Substitutions in a minibinder against ribosomal protein L18

The site on 50S ribosomal protein L18, from Pentapetalae, poses a problem of mixed chemistry. Its strands expose aromatic and aliphatic side chains among polar and charged ones, with loops and helices at the margins, so a binder has to cover nonpolar surface while accommodating groups that are costly to take out of water. The binder here has 81 residues and meets the site with two helices. All structures and effects on binding described here are computed predictions, and none has been measured.

Target sequence: MMKSKYVLRVFLSAKHMTANVVEWNERRVVAEASTVEHAISNAFEWGRSCNEKAAESIGEVLAMRLKTEEPGARSGVHIDVENEIKKKGVECKEGIWAVINALRNRGVKVITDEDHNKGS

Starting binder sequence: DYRLLKIYKKKRKKALQKFVNADFFWEDADARYKKSGSKKDKRFKRAAKRVYKRAHAIFQRYLDILVVIYKRIRAARAAAQ

Structure prediction before any mutation:
Amino acid sequence: MMKSKYVLRVFLSAKHMTANVVEWNERRVVAEASTVEHAISNAFEWGRSCNEKAAESIGEVLAMRLKTEEPGARSGVHIDVENEIKKKGVECKEGIWAVINALRNRGVKVITDEDHNKGS
Amino acid sequence: DYRLLKIYKKKRKKALQKFVNADFFWEDADARYKKSGSKKDKRFKRAAKRVYKRAHAIFQRYLDILVVIYKRIRAARAAAQ
């Protein structure tokens, strides 16, 4: 049986922040959180500081959903931060890291390209 | 209305999966171009980016609709107190 690989993707726009965890082989979204949701939308009502608070709320909700929907994903979620920034723009960098850190604070192991470089 | 919320949550879920598929497809197309450097693969990457942008726009439209629905629900709750 092949081990599942999980990938974190973060999407930012002027109005919304969405994060999802995808099982790689089937490209199946196993968990998702977005600032459109009622529980998160109150945290996103503020401008600059709301982006960081929104990311914290997204990480909290996503970590909880992984625990119930796909517990195995909490042991390793992959994201190539450098590639995501190149693809989506440098303005997304702070939001991406905010979500990563929020997940890590909630017990989700997030494996990045920088962890490989830094840890070696 | 909570019936509208149900409908658009379902539409969002489907649009999200299509958007995720397009995101990975674009990533694969970019990797293919990085290996080959060919003009054909560059055009393929551009096509994949267009599919990604369309899928993203559709997903964002459903998010915008859901924000409006949530705001209506919040307002109705506040008025009922």
């Amino acid at each position: 049986m092949m081990k599942s690989k999980y990938v974190l993707r973060v999407f930012l726009s002027a109005k919304h922040m969405t994060a999802n965890v995808v099982e790689w082989n089937e490209r199946r979204v196993v968990a998702e959180a977005s600032t459109v949701e009622h529980a998160i939308s109150n945290a996103f009502e503020w401008g600059r500081s709301c982006n960081e608070k929104a990311a914290e709320s997204i990480g909290e909700v996503l970590a909880m959903r992984l625990k119930t929907e796909e517990p195995g994903a909490r042991s390793g979620v992959h994201i190539d931060v450098e590639n995501e920034i190149k693809k989506k723009g440098v303005e997304c960098k702070e939001g991406i890291w905010a979500v990563i850190n929020a997940l890590r604070n909630r017990g989700v192991k997030v494996i990045t390209d920088e962890d490989h470089n830094k840890g070696s | 209305d909570y019936r509208l919320l149900k409908i658009y949550k379902k539409k969002r879920k489907k649009a999200l999966q299509k958007f995720v598929n397009a995101d990975f497809f674009w990533e694969d197309a970019d990797a293919r171009y990085k290996k080959s450097g060919s003009k054909k693969d560059k055009r393929f990457k551009r096509a994949a980016k267009r599919v990604y942008k369309r899928a993203h726009a559709i997903f964002q439209r459903y998010l915008d609709i859901l924000v409006v629905i949530y705001k209506r629900i919040r307002a109705a709750r506040a008025a009922a107190q």

At the start, binder helix 1 lays L16, F19, V20 and F24 across the target's strands, while its D23, E27 and D28 form salt bridges with target R9, R27 and K87. Helix 2 runs past target S13, H16, T18 and V36. Each variant is made from the best design so far and compared with it, and every substitution is in the binder.

1. Here E27D raises predicted binding. The glutamate, on helix 1, forms a salt bridge with target R9. Aspartate, one methylene shorter, keeps that bridge and adds another to target K87 and a hydrogen bond to target N83. It also comes close to the like charge of target E84, but the new partners apparently outweigh that repulsion. E27D is carried forward.

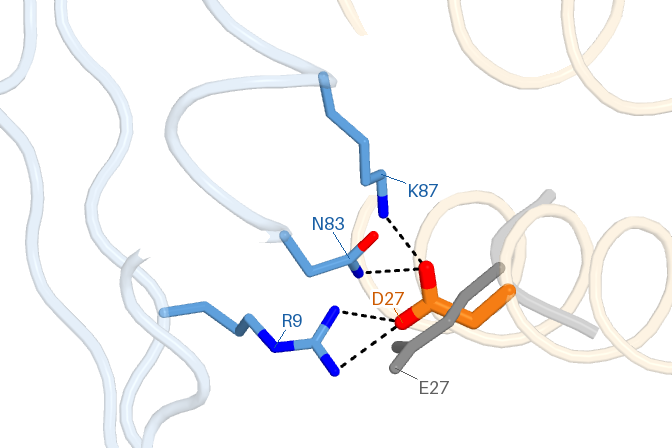
E27D is shown with the old side chain in gray, the new one in orange, and target R9, N83 and K87 in blue. In every panel, a dashed line is a polar contact in that particular model; the text goes by what most predictions agree on, which may be fewer bonds.

2. As a variant of the best design so far, L16Y is predicted to be a far weaker binder. Leucine on helix 1 rests against target V29 and E32. Tyrosine keeps both, reaches target F11, T18 and N20, and hydrogen bonds to N20. These added contacts do not explain the loss, though the large, rigid ring may crowd the helix against the strands. Leucine stays.

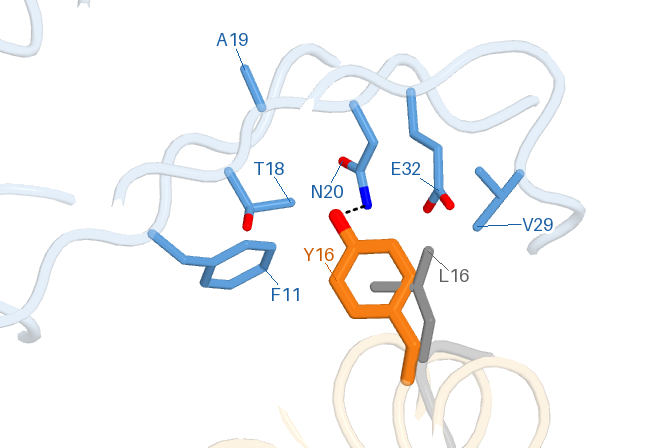
L16Y is shown with target F11, T18, N20, V29 and E32.

3. From what the model says, F24N likely diminishes binding greatly. This helix 1 phenylalanine lies against target V7, R9, V22, W24 and R27, a patch where valines, an indole and arginine side chains can all accommodate a nonpolar group. With asparagine, the binder cannot be placed reliably, so there are no new contacts to interpret. A small polar amide is presumably a poor cover for this surface, and F24 is retained.

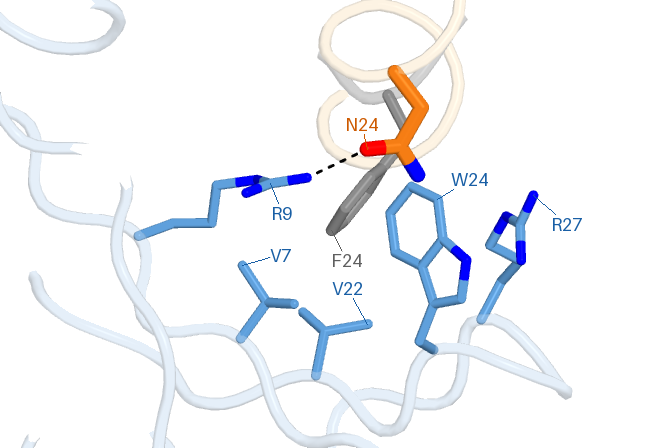
F24N is shown with target V7, R9, V22, W24 and R27.

4. F25D/Q60D seems to enhance predicted affinity. On helix 1, F25 only grazes target R27, whereas aspartate forms a salt bridge with it, and binder N21 gains a backbone hydrogen bond with the same arginine. On helix 2, D60 preserves the hydrogen bond that glutamine makes to target S13. The new charge pair is a plausible explanation, but neither substitution is tested alone. Both are carried forward.

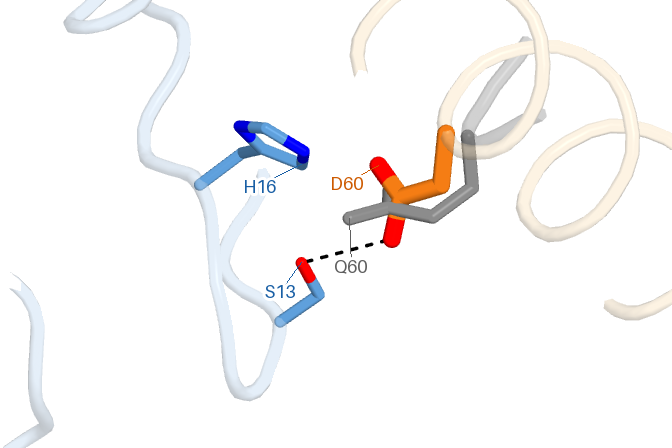
Q60D is shown with target S13 and H16.

5. Here D64Y lowers computed binding. The helix 2 aspartate hydrogen bonds to H16 in a target loop, which tyrosine hardly reaches. The bond from binder D60 to target S13 also disappears, as does the contact of binder F24 with target V7. A compact polar group seems to seat this edge better than a bulky ring, and D64 stays.

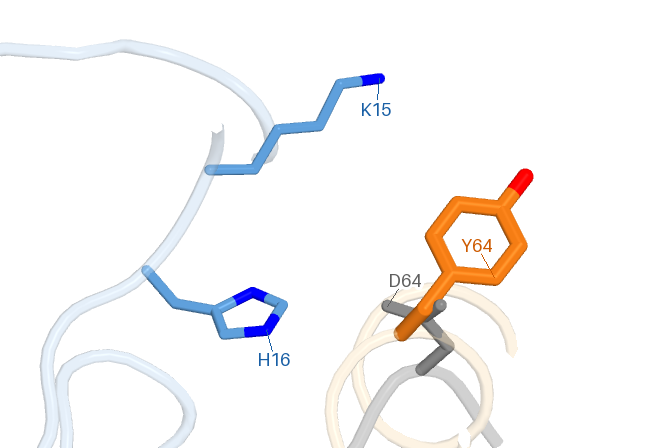
D64Y is shown with target K15 and H16.

6. The V20A/F24I variant is modelled as about as effective a binder as the best design so far. On helix 1, alanine gives up valine's packing against target V22 and only brushes N20 and V29. Isoleucine holds target W24 and R27 but loses V7, R9 and V22. Elsewhere, binder D23 loses its bonds to target K87, while binder R12 gains a hydrogen bond to target S34 and binder Y52 meets target F11. Those gains may offset the thinner packing. Neither substitution is kept.

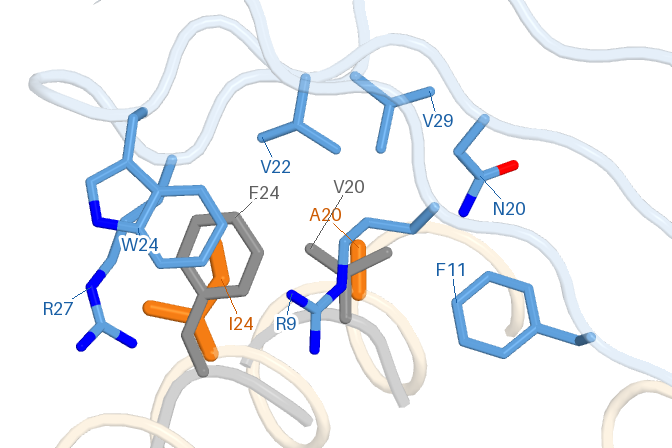
V20A and F24I are shown with target R9, N20, V22, W24, R27 and V29.

7. According to the model, R12K/H56F likely has little effect on binding. Lysine on helix 1 preserves arginine's salt bridge with target E32, as one might expect when the charge is conserved. On helix 2, histidine skims target L12 and S13, while phenylalanine settles against F11 and S13. The closer packing brings no evident benefit in this pairing, so the binder keeps R12 and H56.

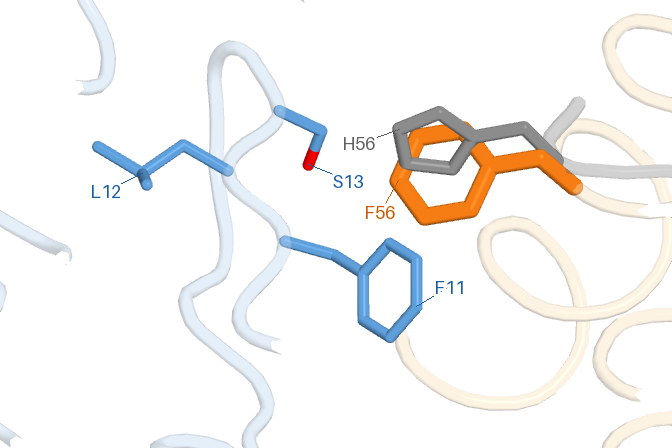
H56F is shown with target F11, L12 and S13.

8. L63T seems to leave predicted affinity intact. Both side chains sit on helix 2 against target H16 and V36, and in the variant binder R12 gains hydrogen bonds to target T18 and S34. This spot against the loops apparently tolerates a smaller, partly polar residue, perhaps because threonine still offers a methyl group. With no clear gain, L63 stays.

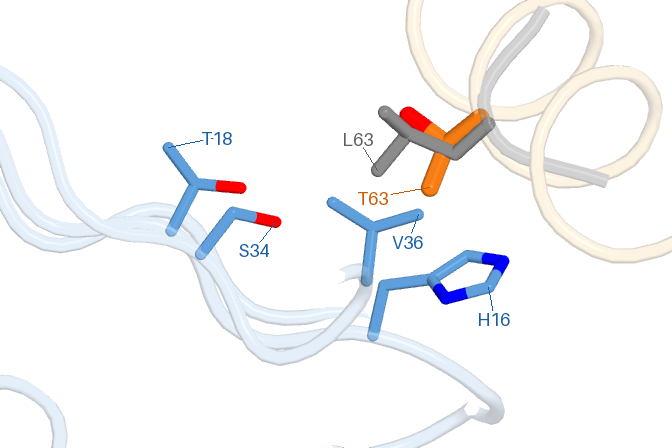
L63T is shown with target H16, T18, S34 and V36.

9. Here F24W/D27I keeps predicted binding roughly steady. Tryptophan covers the same patch as phenylalanine and adds a hydrogen bond to the backbone of target W24. One turn along helix 1, isoleucine gives up the salt bridges to target R9 and K87 and the hydrogen bond to N83, leaving only a glancing contact with K87. Binder D23 gains a bridge to target K88 but loses its packing against F11 and its backbone hydrogen bond with K87. Gains and losses may cancel, so neither substitution can be called neutral alone. Both are set aside.

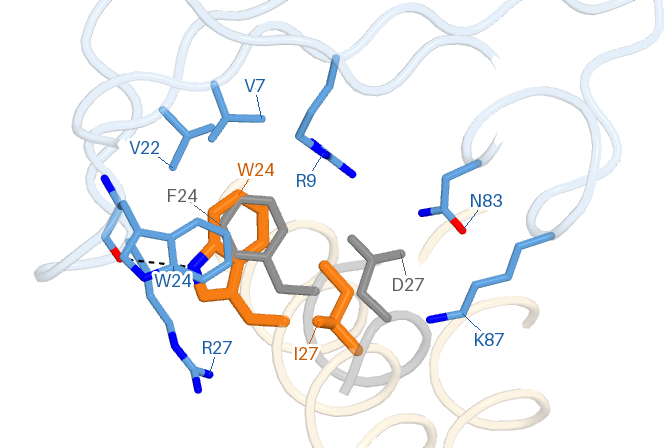
F24W and D27I are shown with target V7, R9, V22, W24, R27, N83 and K87.

10. Set against the best design so far, D27S/Y52E is expected to be a weaker binder. Serine, short and uncharged, keeps none of aspartate's links to target R9, N83 and K87. On helix 2, tyrosine lightly touches target F11 and K88, and glutamate finds no lasting partner. Binder D23 again loses target F11 and the backbone bond with K87. Losing the carboxylate at 27 with little in return could account for the result, although Y52E may contribute. Neither is kept.

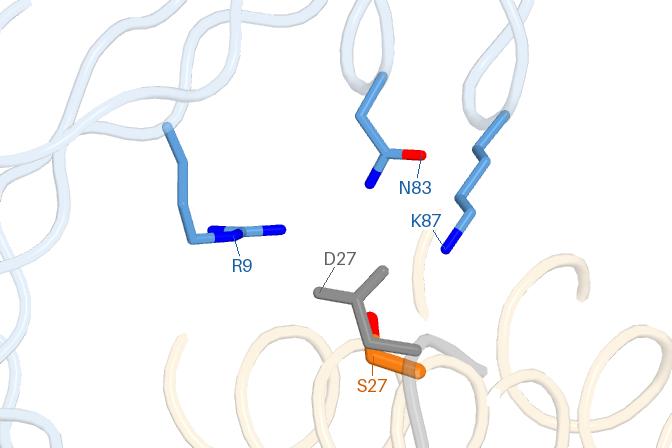
D27S is shown with target R9, N83 and K87.

11. From what the model says, F19L likely enhances binding. Either residue on helix 1 contacts target F11. With leucine there, however, binder L16 also reaches target F11 and N20, and binder V20 reaches F11 too. The smaller side chain probably lets its neighbors close around the target's ring. F19L is carried forward.

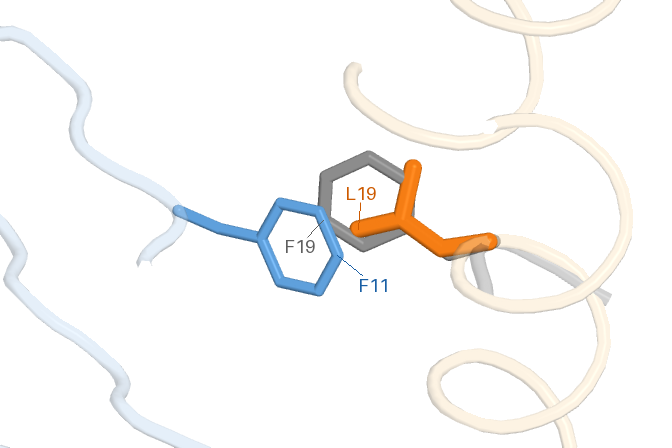
F19L is shown with target F11.

12. L16F/D27F seems to diminish modelled affinity. F16 keeps leucine's contacts with target F11, N20, V29 and E32 and adds T18, but binder V20 loses its contact with F11. F27 lies against target R9, N83, E84 and K87, replacing salt bridges and a hydrogen bond with plain packing. The result fits the idea that a ring crowds position 16, as with tyrosine, but the missing carboxylate could matter as well. L16 and D27 stay.

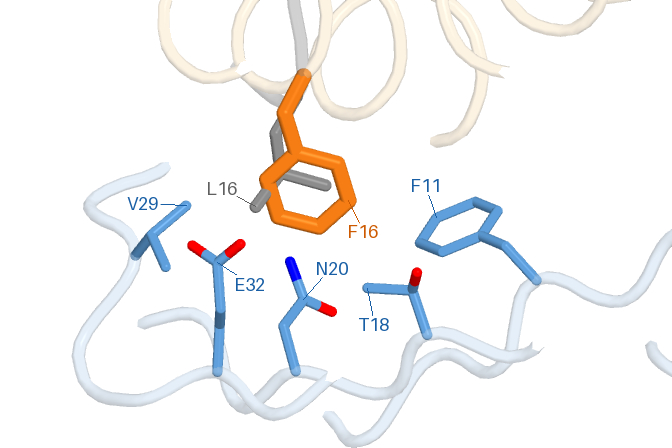
L16F is shown with target F11, T18, N20, V29 and E32.

13. Here F59H raises predicted binding. Both rings sit on helix 2 against target T18, so the contacts do not explain the improvement. A smaller, more polar ring may suit the surroundings of a threonine, although no new hydrogen bond appears. F59H is carried forward.

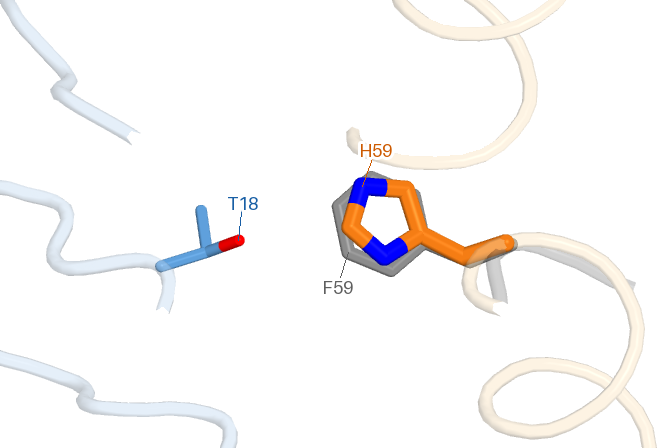
F59H is shown with target T18.

14. As a variant of the best design so far, K6R/Y70L is predicted to bind about equally well. Position 6 on helix 1 has no persistent target contact with either side chain. On helix 2, tyrosine lies against target V36 and W46, whereas leucine meets I40 instead. One nonpolar contact appears to stand in for another, and neither substitution is adopted.

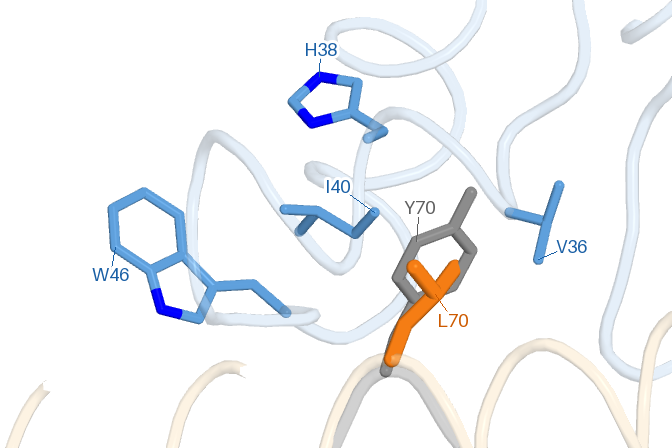
Y70L is shown with target V36, H38, I40 and W46.

15. By the model's account, F24L/R74L likely leaves binding much the same. Of the patch under the helix 1 phenylalanine, leucine retains only target R27. On helix 2, position 74 trades packing against target W46 for H38, and binder D27 also loses its packing against target K87. The contacts do not show why so much can be given up, but position 24 at least remains hydrophobic. F24 and R74 stay.

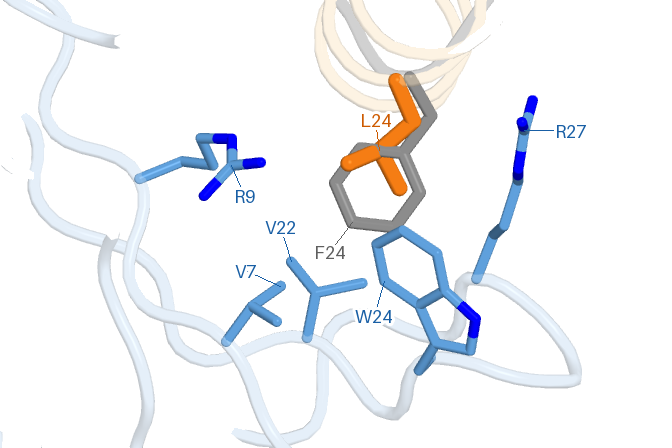
F24L is shown with target V7, R9, V22, W24 and R27.

16. K49R seems to leave computed affinity intact. Neither side chain at this helix 2 position holds a contact with the target, and the positive charge is conserved, so there is little for the interface to respond to. K49 is retained.

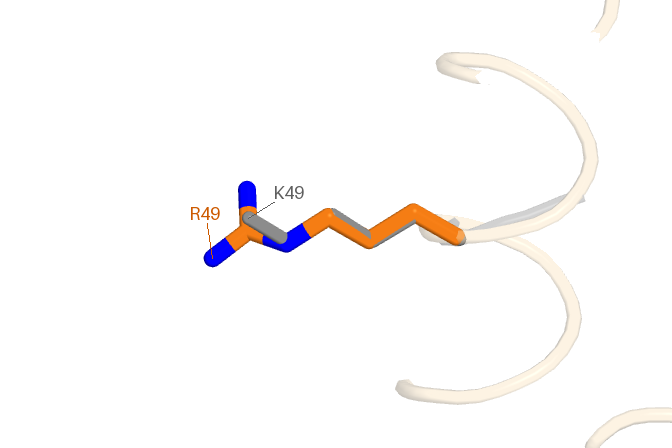
K49R is shown with no target residue near enough to be drawn.

17. Here D23L lowers predicted binding. The helix 1 aspartate forms salt bridges with target R9, K87 and K88 and a backbone hydrogen bond with K87. Leucine keeps the packing against target R9 and F11 but loses all of those bonds, and binder N21 loses its backbone bond with target R27. Relief from the like charge of target E84, a new bridge from binder D30 to target K87 and other small gains apparently fail to compensate. D23 stays.

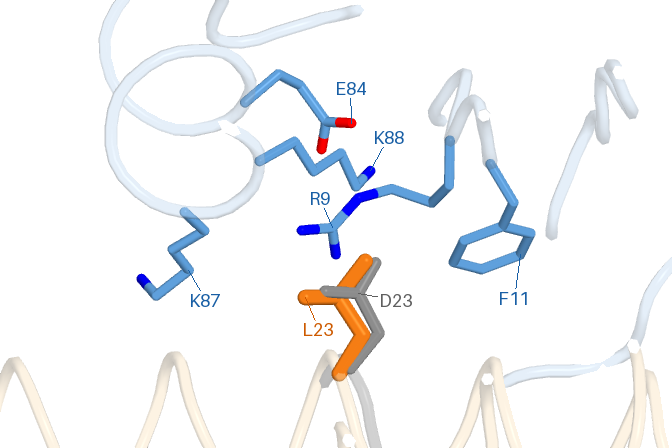
D23L is shown with target R9, F11, E84, K87 and K88.

The best design overall is variant 13, which carries F19L/F25D/E27D/F59H/Q60D. It is predicted to bind far better than the starting design, and its interface is modelled with confidence.

Final binder sequence: DYRLLKIYKKKRKKALQKLVNADFDWDDADARYKKSGSKKDKRFKRAAKRVYKRAHAIHDRYLDILVVIYKRIRAARAAAQ

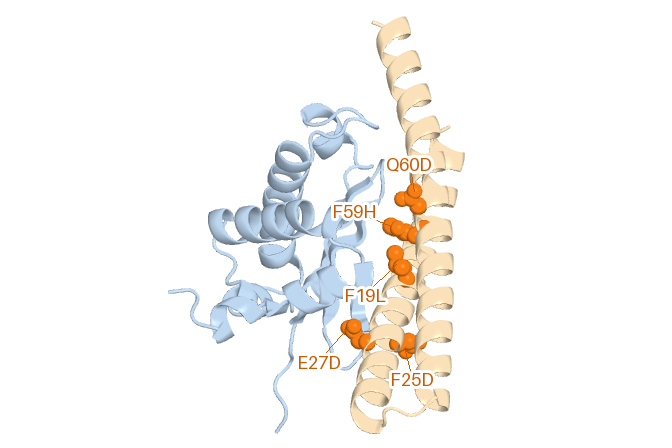
The final complex is shown with the target in pale blue, the binder in pale orange, and side chains that differ from the start as orange spheres.

Against this target, the predictions favor a helix 1 with a closely fitted hydrophobic face and an acidic border. Binder L16, L19 and V20 gather around target F11, with leucine preferred over the aromatic residues tried at 16 and 19. Position 24 favors a hydrophobic side chain: phenylalanine serves, and isoleucine, leucine and tryptophan are tolerated, though each only appears alongside another substitution. Aspartates at 23 and 27 engage target R9 and K87, those at 25 and 28 pair with target R27, and a positive residue at 12 meets target E32.

On helix 2, the predictions favor compact polar residues, with H59, D60 and D64 facing target T18, S13 and H16, while positions 63, 70 and 74 appear more permissive. They argue against a small polar residue at 24, an aromatic ring at 16 or 64, and a nonpolar replacement for the carboxylate at 23. Touching more of the target does not by itself improve predicted binding, which seems to depend more on how well each side chain's size and charge match its surroundings.